# Side-chain swaps in a nanobody designed against a DUF6894 protein

The starting design is a 112-residue nanobody (VHH) that lies across helix, strand and loop residues of its target, a DUF6894 domain-containing protein from an Alphaproteobacteria bacterium. All structures here are modelled, and every effect on binding is predicted from them rather than measured.

Target sequence: MARYFFNLRSPDKFIPDTEGQEFANLVAAKEDGLIAVREILSELVKSGGVIDTSALEITDASGTVRATIPLRQALRFSAE

Starting nanobody: EVQLVESGGGLVQAGGSLRLSCVASGITLSRGGTAWYRQPPGNERDWVATIVFAFTLYADSVKGRFTVSRDNAKNTLYLQMNSLEPEDTATYYCWDLKNRIWGQGTLVTVSS

Predicted structure:
Amino acid sequence: MARYFFNLRSPDKFIPDTEGQEFANLVAAKEDGLIAVREILSELVKSGGVIDTSALEITDASGTVRATIPLRQALRFSAE
Amino acid sequence: EVQLVESGGGLVQAGGSLRLSCVASGITLSRGGTAWYRQPPGNERDWVATIVFAFTLYADSVKGRFTVSRDNAKNTLYLQMNSLEPEDTATYYCWDLKNRIWGQGTLVTVSS
């Protein structure tokens, strides 16, 4: 079990997660992080919002970034 | 037993304020996505606001008037509604993404 923090980083702002959450491992934290990114994307799409270069940063308790999930990376497109 | 219970609805005059609560029991509210929806009489359920960790998103129709927040110690999601308009009349539901569960709703009626 380890505590991970889910921050939203944008080019011009940073929204820290000051609470964090316990997970069995980083893989479990990343799975929840991807679900959360998809939720943000869903609401942005429905509202006509901009999908910019924001990313979800997952840090451990020491503040070390262990994973980054760009909002755009959670979108899948067909090959051309 | 797993449930979400909304409260705080009622009759209020246009321009007034209400604070809705959604208390979870049997589960912990998902930090990675919880939301408020509303269903106006005779209409589809519409999205109102979402909170993901510390990030909040709002429908254009409520932006600047409504504020979503979460108190994890109380396992409760809140919706502060200010400057209410008759068009805000609806049954308000909370939704928890990870557990895929709806509350039973609380009715808000805004009179002109």
């Amino acid at each position: 079990m380890a505590r991970y923090f889910f921050n939203l980083r944008s080019p011009d702002k940073f929204i820290p997660d000051t609470e964090g959450q316990e997970f069995a491992n980083l893989v479990a934290a990343k799975e929840d992080g991807l679900i959360a990114v998809r939720e943000i994307l869903s609401e942005l799409v429905k509202s006509g919002g901009v999908i910019d270069t924001s990313a979800l940063e997952i840090t451990d308790a020491s503040g070390t970034v262990r994973a980054t999930i760009p909002l755009r990376q959670a979108l899948r497109f067909s090959a051309e | 037993e797993v449930q979400l219970v909304e409260s705080g609805g009622g009759l209020v005059q246009a321009g007034g304020s209400l604070r809705l609560s959604c208390v979870a029991s049997g589960i912990t509210l998902s930090r990675g996505g919880t939301a408020w929806y509303r269903q106006p009489p005779g209409n589809e359920r519409d999205w109102v606001a979402t909170i993901v960790f510390a990030f909040t998103l709002y429908a254009d129709s409520v932006k600047g008037r409504f504020t979503v927040s979460r108190d994890n110690a109380k396992n409760t999601l809140y919706l502060q509604m200010n400057s209410l308009e008759p068009e805000d009349t609806a049954t308000y539901y909370c939704w928890d993404l990870k557990n895929r569960i709806w509350g039973q709703g609380t009715l808000v009626t805004v009179s002109s």

Numbering runs sequentially along each chain and follows no antibody scheme. The binder's CDR2 loop supplies most of the hydrophobic contact. Its Val52 rests against target Ala36 and Ile40, Phe53 against target Phe6, Ala36 and Leu56, Phe55 against target Leu8, Ile15 and Ile40, and Leu57 against target Ile40 and Glu43.

The rest of the site is largely acidic. Arg31 in CDR1 forms a salt bridge with target Asp17 and lies along target Gly20 and Gln21. In CDR3, Lys98 pairs with target Asp32, and Leu97 meets target Glu39. From the framework, Trp47 contacts target Glu43, and Asn72 hydrogen-bonds to target Glu19.

Each candidate is built from the incumbent, the best design so far, and compared with it.

## Val52→Met and Phe55→Ile

Together, the CDR2 swaps Val52→Met and Phe55→Ile are predicted to strengthen binding. The longer, flexible methionine keeps valine's contacts with target Ala36 and Ile40 and extends along the helix to Glu39. Isoleucine retains target Leu8 but gives up Ile15 and Ile40, while binder Phe53 loses target Leu56.

The gain despite these losses suggests a better overall fit, although neither swap can be credited separately. Both are carried forward.

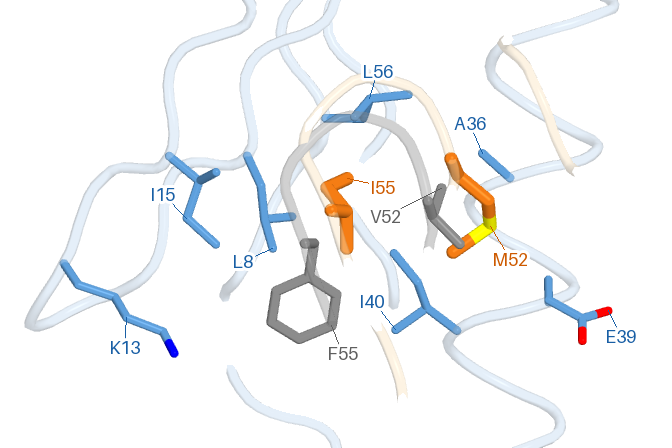
Val52→Met and Phe55→Ile, with old side chains in gray, new ones in orange and target residues, including Leu8, Ile15, Ala36, Glu39 and Ile40, in blue. The close-ups each come from a single predicted structure, whose polar contacts are dashed; the text goes by what most predictions agree on, which may be fewer bonds.

## Leu57→Pro

With Leu57→Pro in CDR2, the nanobody is far less likely to bind, by the model. The incumbent's leucine lies against target Glu39 and Ile40, whereas the candidate cannot be placed reliably on the target. Proline shortens the side chain's reach, removes a backbone NH and restricts the backbone, any of which could contribute. Leu57 stays.

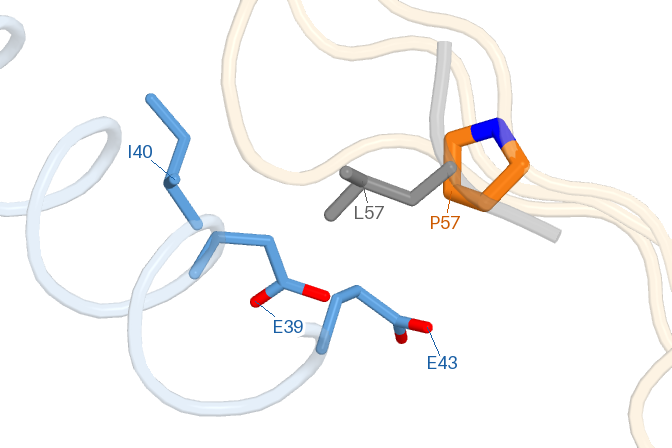
Leu57→Pro beside target Glu39, Ile40 and Glu43.

## Gly32→Arg and Leu57→Ile

Combining Gly32→Arg in CDR1 with Leu57→Ile in CDR2 is predicted to weaken binding greatly. Binder Gly32 only grazes target Ile35 and Ala36. The arginine contacts Ile35 and forms a salt bridge with target Asp32, but binder Lys98 loses its own bridge to that aspartate. At position 57, isoleucine keeps target Ile40 and trades Glu39 for Glu43, which also gains a hydrogen bond from binder Tyr37.

The arginine may simply displace an existing charge partner, and the β-branched isoleucine may fit differently from leucine. Their effects cannot be separated, and neither swap is kept.

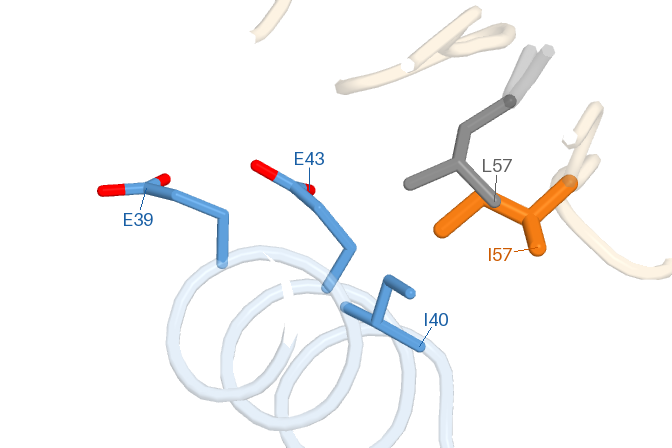
Leu57→Ile with target Glu39, Ile40 and Glu43.

## Ile55→Val and Tyr58→Lys

The candidate carrying Ile55→Val and Tyr58→Lys in CDR2 is much less likely to bind, according to the model. In the incumbent, Ile55 touches target Leu8, and Tyr58 just brushes target Glu43. After the swaps, no dependable binding arrangement emerges. Valine may be too short to reach Leu8 well, but the lysine could equally be responsible. The incumbent stands.

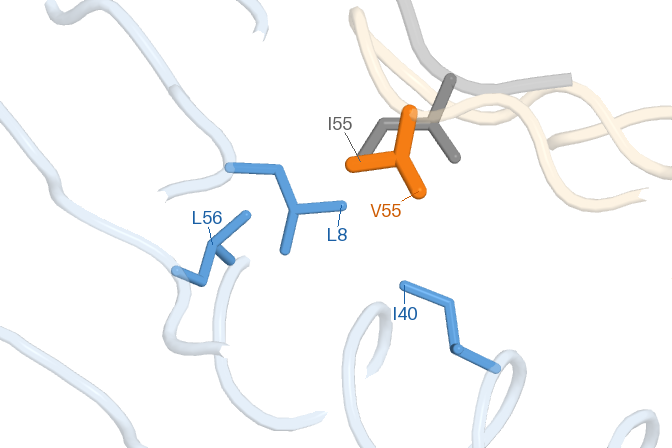
Ile55→Val near target Leu8, Ile40 and Leu56.

## Arg31→Lys

Arg31→Lys in CDR1 is predicted to weaken binding sharply. The incumbent's arginine forms a salt bridge with target Asp17 and a hydrogen bond to the backbone of target Gly20. Lysine keeps that hydrogen bond, stays against target Gly20 and Gln21, and adds a backbone hydrogen bond to Gln21. However, it loses Asp17 and brings its positive charge close to target Arg3.

Charge alone therefore seems insufficient. Arginine's longer reach and broad guanidinium group probably place the charge where the aspartate can meet it. Arg31 is retained.

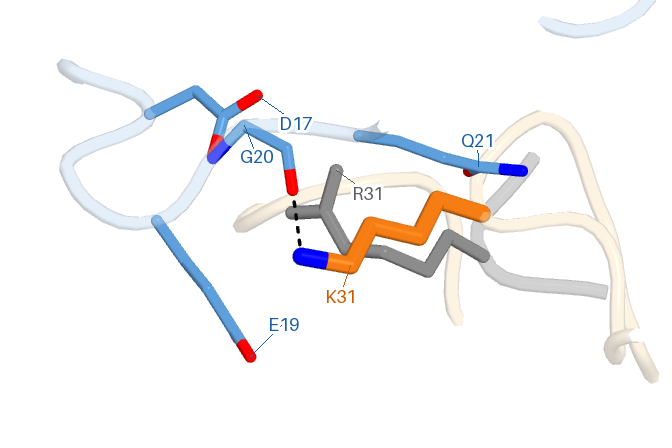
Arg31→Lys among target Asp17, Glu19, Gly20 and Gln21.

## Ile55→Asn

By the model, Ile55→Asn makes binding far less likely. This CDR2 isoleucine sits against Leu8 on a target strand, and with asparagine the model finds no convincing position for the nanobody. The two side chains are similar in size, so a plausible cause is the cost of putting a polar amide against a hydrocarbon surface. The swap is dropped.

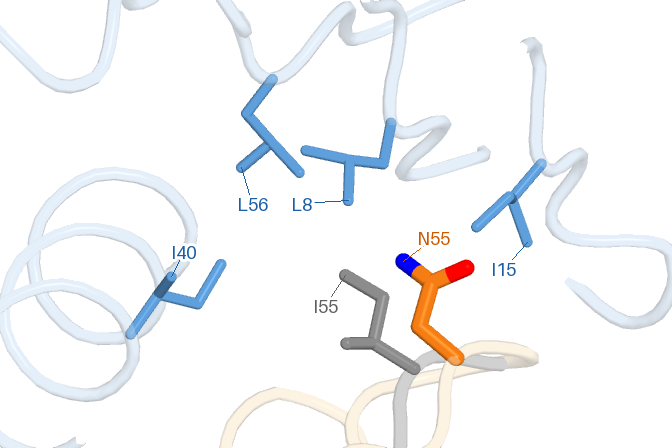
Ile55→Asn with target Leu8, Ile15, Ile40 and Leu56.

## Tyr58→Phe

Tyr58→Phe leaves predicted binding essentially unchanged. The CDR2 tyrosine has only glancing contact with target Glu43, and phenylalanine makes no consistent contact with the target. The hydroxyl thus appears to contribute little at this edge of the interface. The incumbent keeps Tyr58.

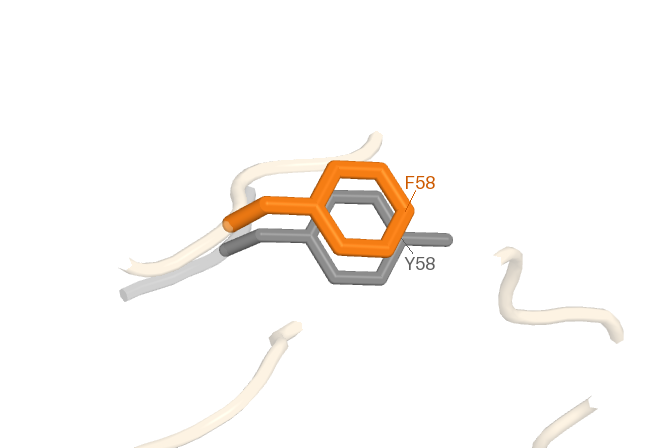
Tyr58→Phe, with no target residue near enough to be drawn.

## Ala54→Asn and Leu97→Ile

Ala54→Asn in CDR2 and Leu97→Ile in CDR3 give a candidate that the model finds more likely to bind. Alanine merely skims target Ile15, Pro16 and Asp17, whereas asparagine hydrogen-bonds to the backbone of Pro16. An amide suits such a loop, where a backbone carbonyl can be free to accept a hydrogen bond. Isoleucine meets target Glu39 as leucine does, and neighbouring binder Lys98 gains contact with target Ile35.

The benefit could come from the hydrogen bond, from closer CDR3 packing or from both. The two swaps enter the incumbent together.

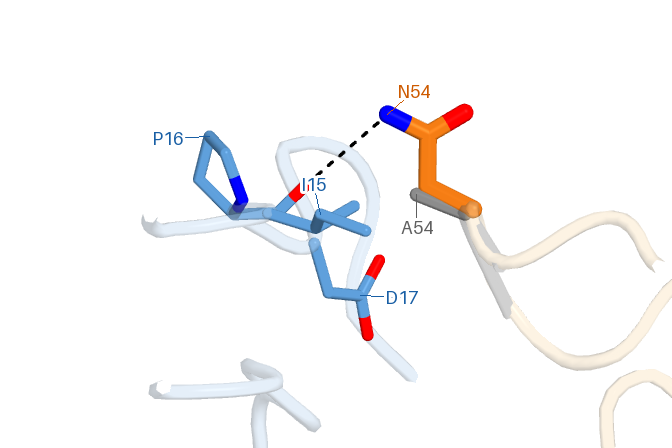
Ala54→Asn alongside target Ile15, Pro16 and Asp17.

## Ile97→Tyr

The CDR3 swap Ile97→Tyr is predicted to weaken binding substantially. Tyrosine preserves isoleucine's contact with target Glu39 and adds a hydrogen bond to it, so the contacts do not explain the result. The bulky ring may be hard to accommodate beside the target helix. Ile97 remains.

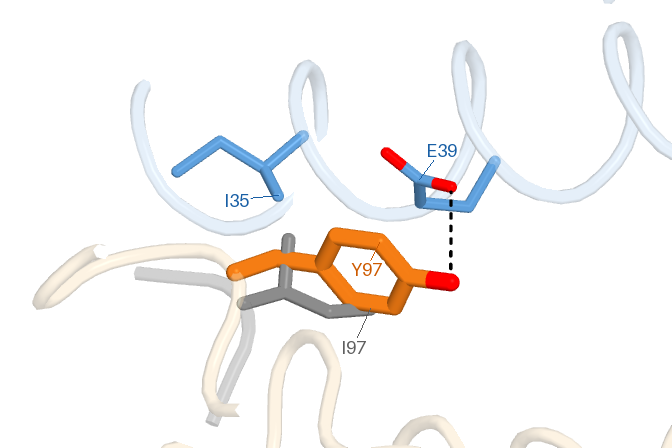
Ile97→Tyr next to target Ile35 and Glu39.

## Gly32→Ala

Gly32→Ala in CDR1 is predicted to strengthen binding. Glycine makes only marginal contact with target Ile35 and Ala36, while alanine settles against target Asp32 and Ile35. Its methyl group probably fills a small gap beside the helix and may also steady the loop. Unlike the earlier candidate with arginine here, this one preserves the salt bridge from binder Lys98. Ala32 is carried forward.

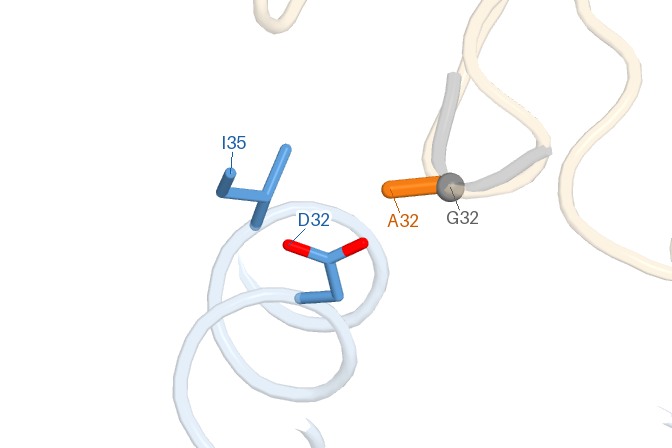
Binder Gly32→Ala with target Asp32 and Ile35.

## Ile55→Tyr and Leu57→His

With Ile55→Tyr and Leu57→His in CDR2, binding becomes much less likely in the model. The incumbent's Ile55 contacts target Leu8, and its Leu57 contacts target Ile40 and Glu43. The candidate's placement is too uncertain to assign new contacts. Rings bearing polar groups may suit these surfaces less well than aliphatic side chains, though either swap could dominate the loss. Both are discarded.

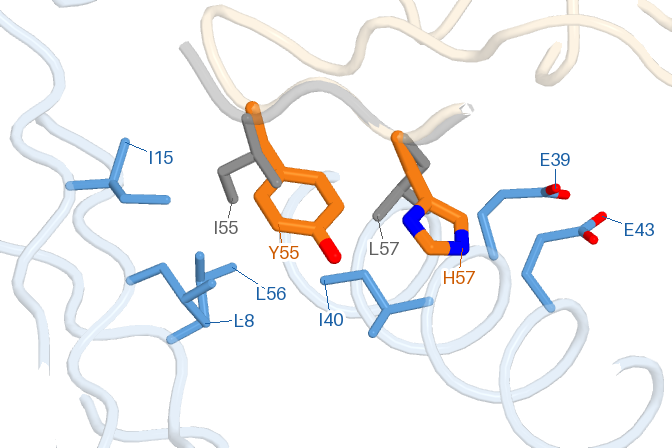
Ile55→Tyr and Leu57→His, with the candidate laid onto the incumbent's pose near target Leu8, Ile15, Ile40 and Glu43.

## Leu57→Tyr

On its own, Leu57→Tyr is predicted to weaken binding severely. Leucine spans target Ile40 and Glu43, but tyrosine holds only Glu43. Contacts shift elsewhere too: binder Arg31 gains a salt bridge with target Glu19, Phe53 reaches target Leu56, and Ile55 reaches target Ile15, while Lys98 loses target Ile35.

One reading is that the larger ring shifts the nanobody away from the helix's hydrophobic residues, and that the added contacts fail to compensate. The incumbent is unchanged.

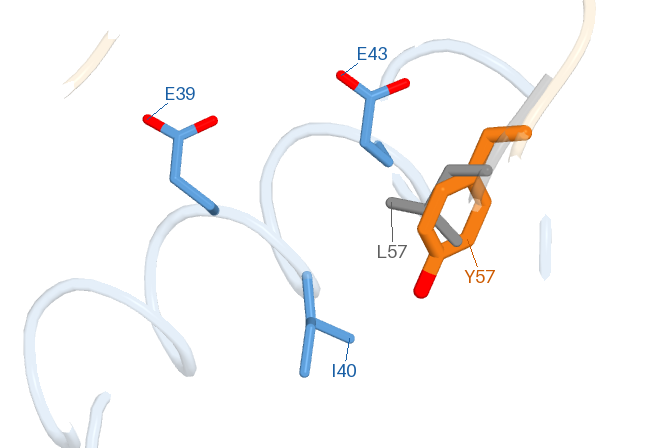
Leu57→Tyr near target Glu39, Ile40 and Glu43.

## Arg31→Ser

The model makes the Arg31→Ser candidate far less likely to bind. Serine hydrogen-bonds to target Gln21 but lacks arginine's salt bridge with target Asp17 and its hydrogen bond to the Gly20 backbone. As with lysine, the loss of Asp17 is a likely cause, this time with a short, neutral side chain. Arg31 stays in place.

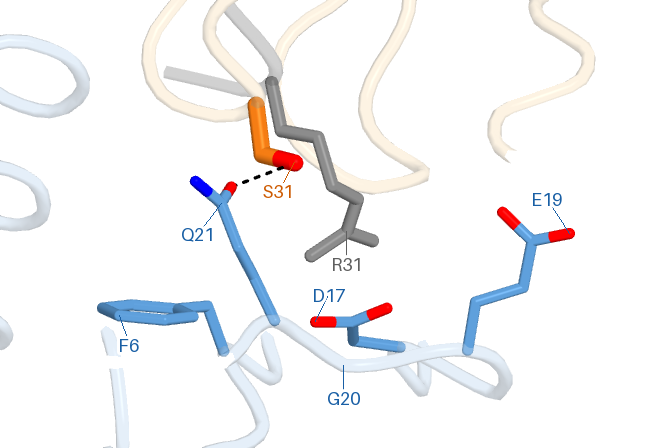
Arg31→Ser with target Phe6, Asp17, Glu19, Gly20 and Gln21.

## Asn54→Pro and Ile55→Leu

The adjacent CDR2 swaps Asn54→Pro and Ile55→Leu are predicted to weaken binding by a wide margin. The incumbent uses these positions to hydrogen-bond to the backbone of target Pro16 and to touch target Leu8, but the candidate yields no trustworthy complex. Proline cannot donate that hydrogen bond and may distort the loop, while leucine's different branching could carry its own cost. Neither is tested alone, and neither is adopted.

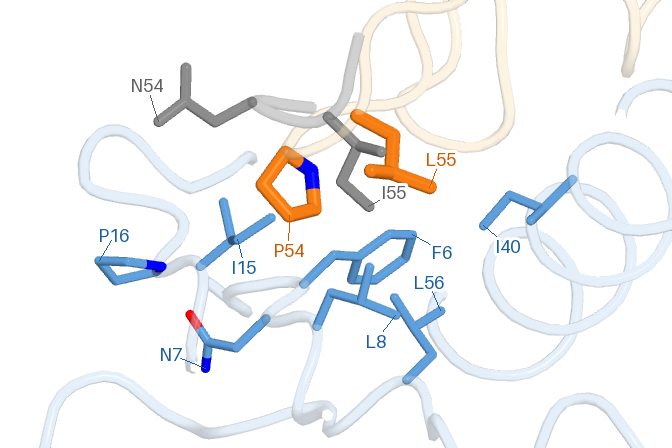
Asn54→Pro and Ile55→Leu among target residues including Phe6, Leu8, Ile15, Pro16 and Ile40.

## Arg31→Pro and Asn54→Phe

Pairing Arg31→Pro in CDR1 with Asn54→Phe in CDR2 leaves the nanobody much less likely to bind, by the model. Proline lies against target Gln21 and Phe23, without arginine's bonds to Asp17 and Gly20. Phenylalanine exchanges the hydrogen bond to target Pro16 for contact with Asp17 and Glu19, and binder Phe53 gains contact with target Asp32.

Nonpolar rings now face acidic residues whose charge they cannot balance, which plausibly adds to the cost of the lost polar bonds. Each swap's share is unknown, and the pair is set aside.

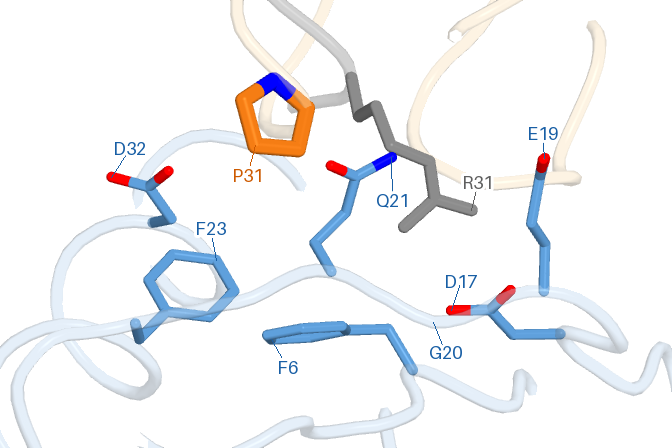
Arg31→Pro with target residues including Asp17, Glu19, Gly20, Gln21 and Phe23.

## Ile97→Phe

Ile97→Phe in CDR3 is predicted to weaken binding. Phenylalanine contacts target Glu39 as isoleucine does, but binder Met52 loses its contact with that glutamate. Taken with the tyrosine result, this suggests that an aromatic ring fits here less well than a compact aliphatic group. Ile97 is kept.

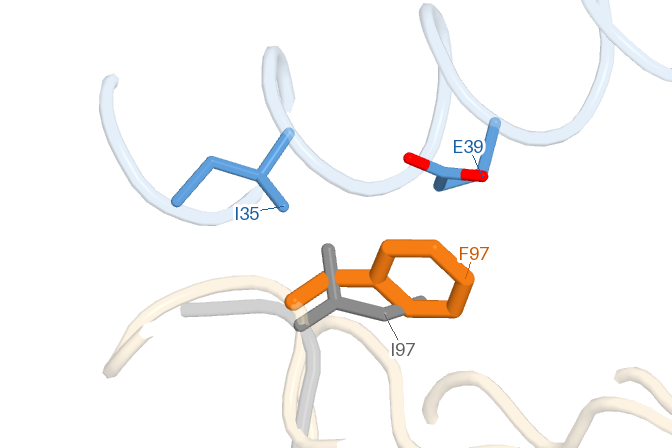
Ile97→Phe beside target Ile35 and Glu39.

## The final design

The best design overall carries Gly32→Ala, Val52→Met, Ala54→Asn, Phe55→Ile and Leu97→Ile. By the model, it is far more likely to bind than the starting nanobody, and its interface is predicted with confidence.

Final nanobody: EVQLVESGGGLVQAGGSLRLSCVASGITLSRAGTAWYRQPPGNERDWVATIMFNITLYADSVKGRFTVSRDNAKNTLYLQMNSLEPEDTATYYCWDIKNRIWGQGTLVTVSS

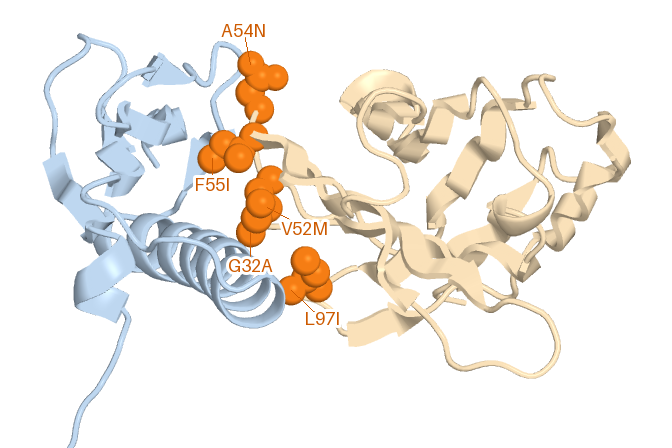
The whole final complex, with the target in pale blue, the binder in pale orange and the side chains that differ from the start as orange spheres.

## What the predictions favor against this target

The predictions favor a hydrophobic CDR2 surface that spans the target's helix and strands. Binder Met52 and Leu57 cover the helix around target Ile40, Phe53 meets target Phe6 and Ala36, and Ile55 meets target Leu8. Small Ala32 and aliphatic Ile97 extend the binder's fit along the helix.

Around this surface, they favor precisely placed polar groups: binder Arg31 for target Asp17 and the Gly20 backbone, Lys98 for target Asp32, and Asn54 for the backbone of target Pro16. Framework Trp47 and Asn72 engage target Glu43 and Glu19, respectively. Among these binder residues, Met52, Asn54, Ile55 and Ile97 arrive through paired swaps, so their individual gains are uncertain, and Trp47, Phe53, Asn72 and Lys98 are never varied.

Single swaps in the binder argue against lysine or serine at 31, asparagine at 55, proline or tyrosine at 57, and aromatic rings at 97, whereas the hydroxyl at 58 appears dispensable. Arginine at 32 and proline or phenylalanine at 54 are also suspect, though seen only in pairs. An added hydrogen bond or salt bridge does not by itself raise predicted affinity, and the model favors changes that keep the existing charge pairs and the close fit against the helix.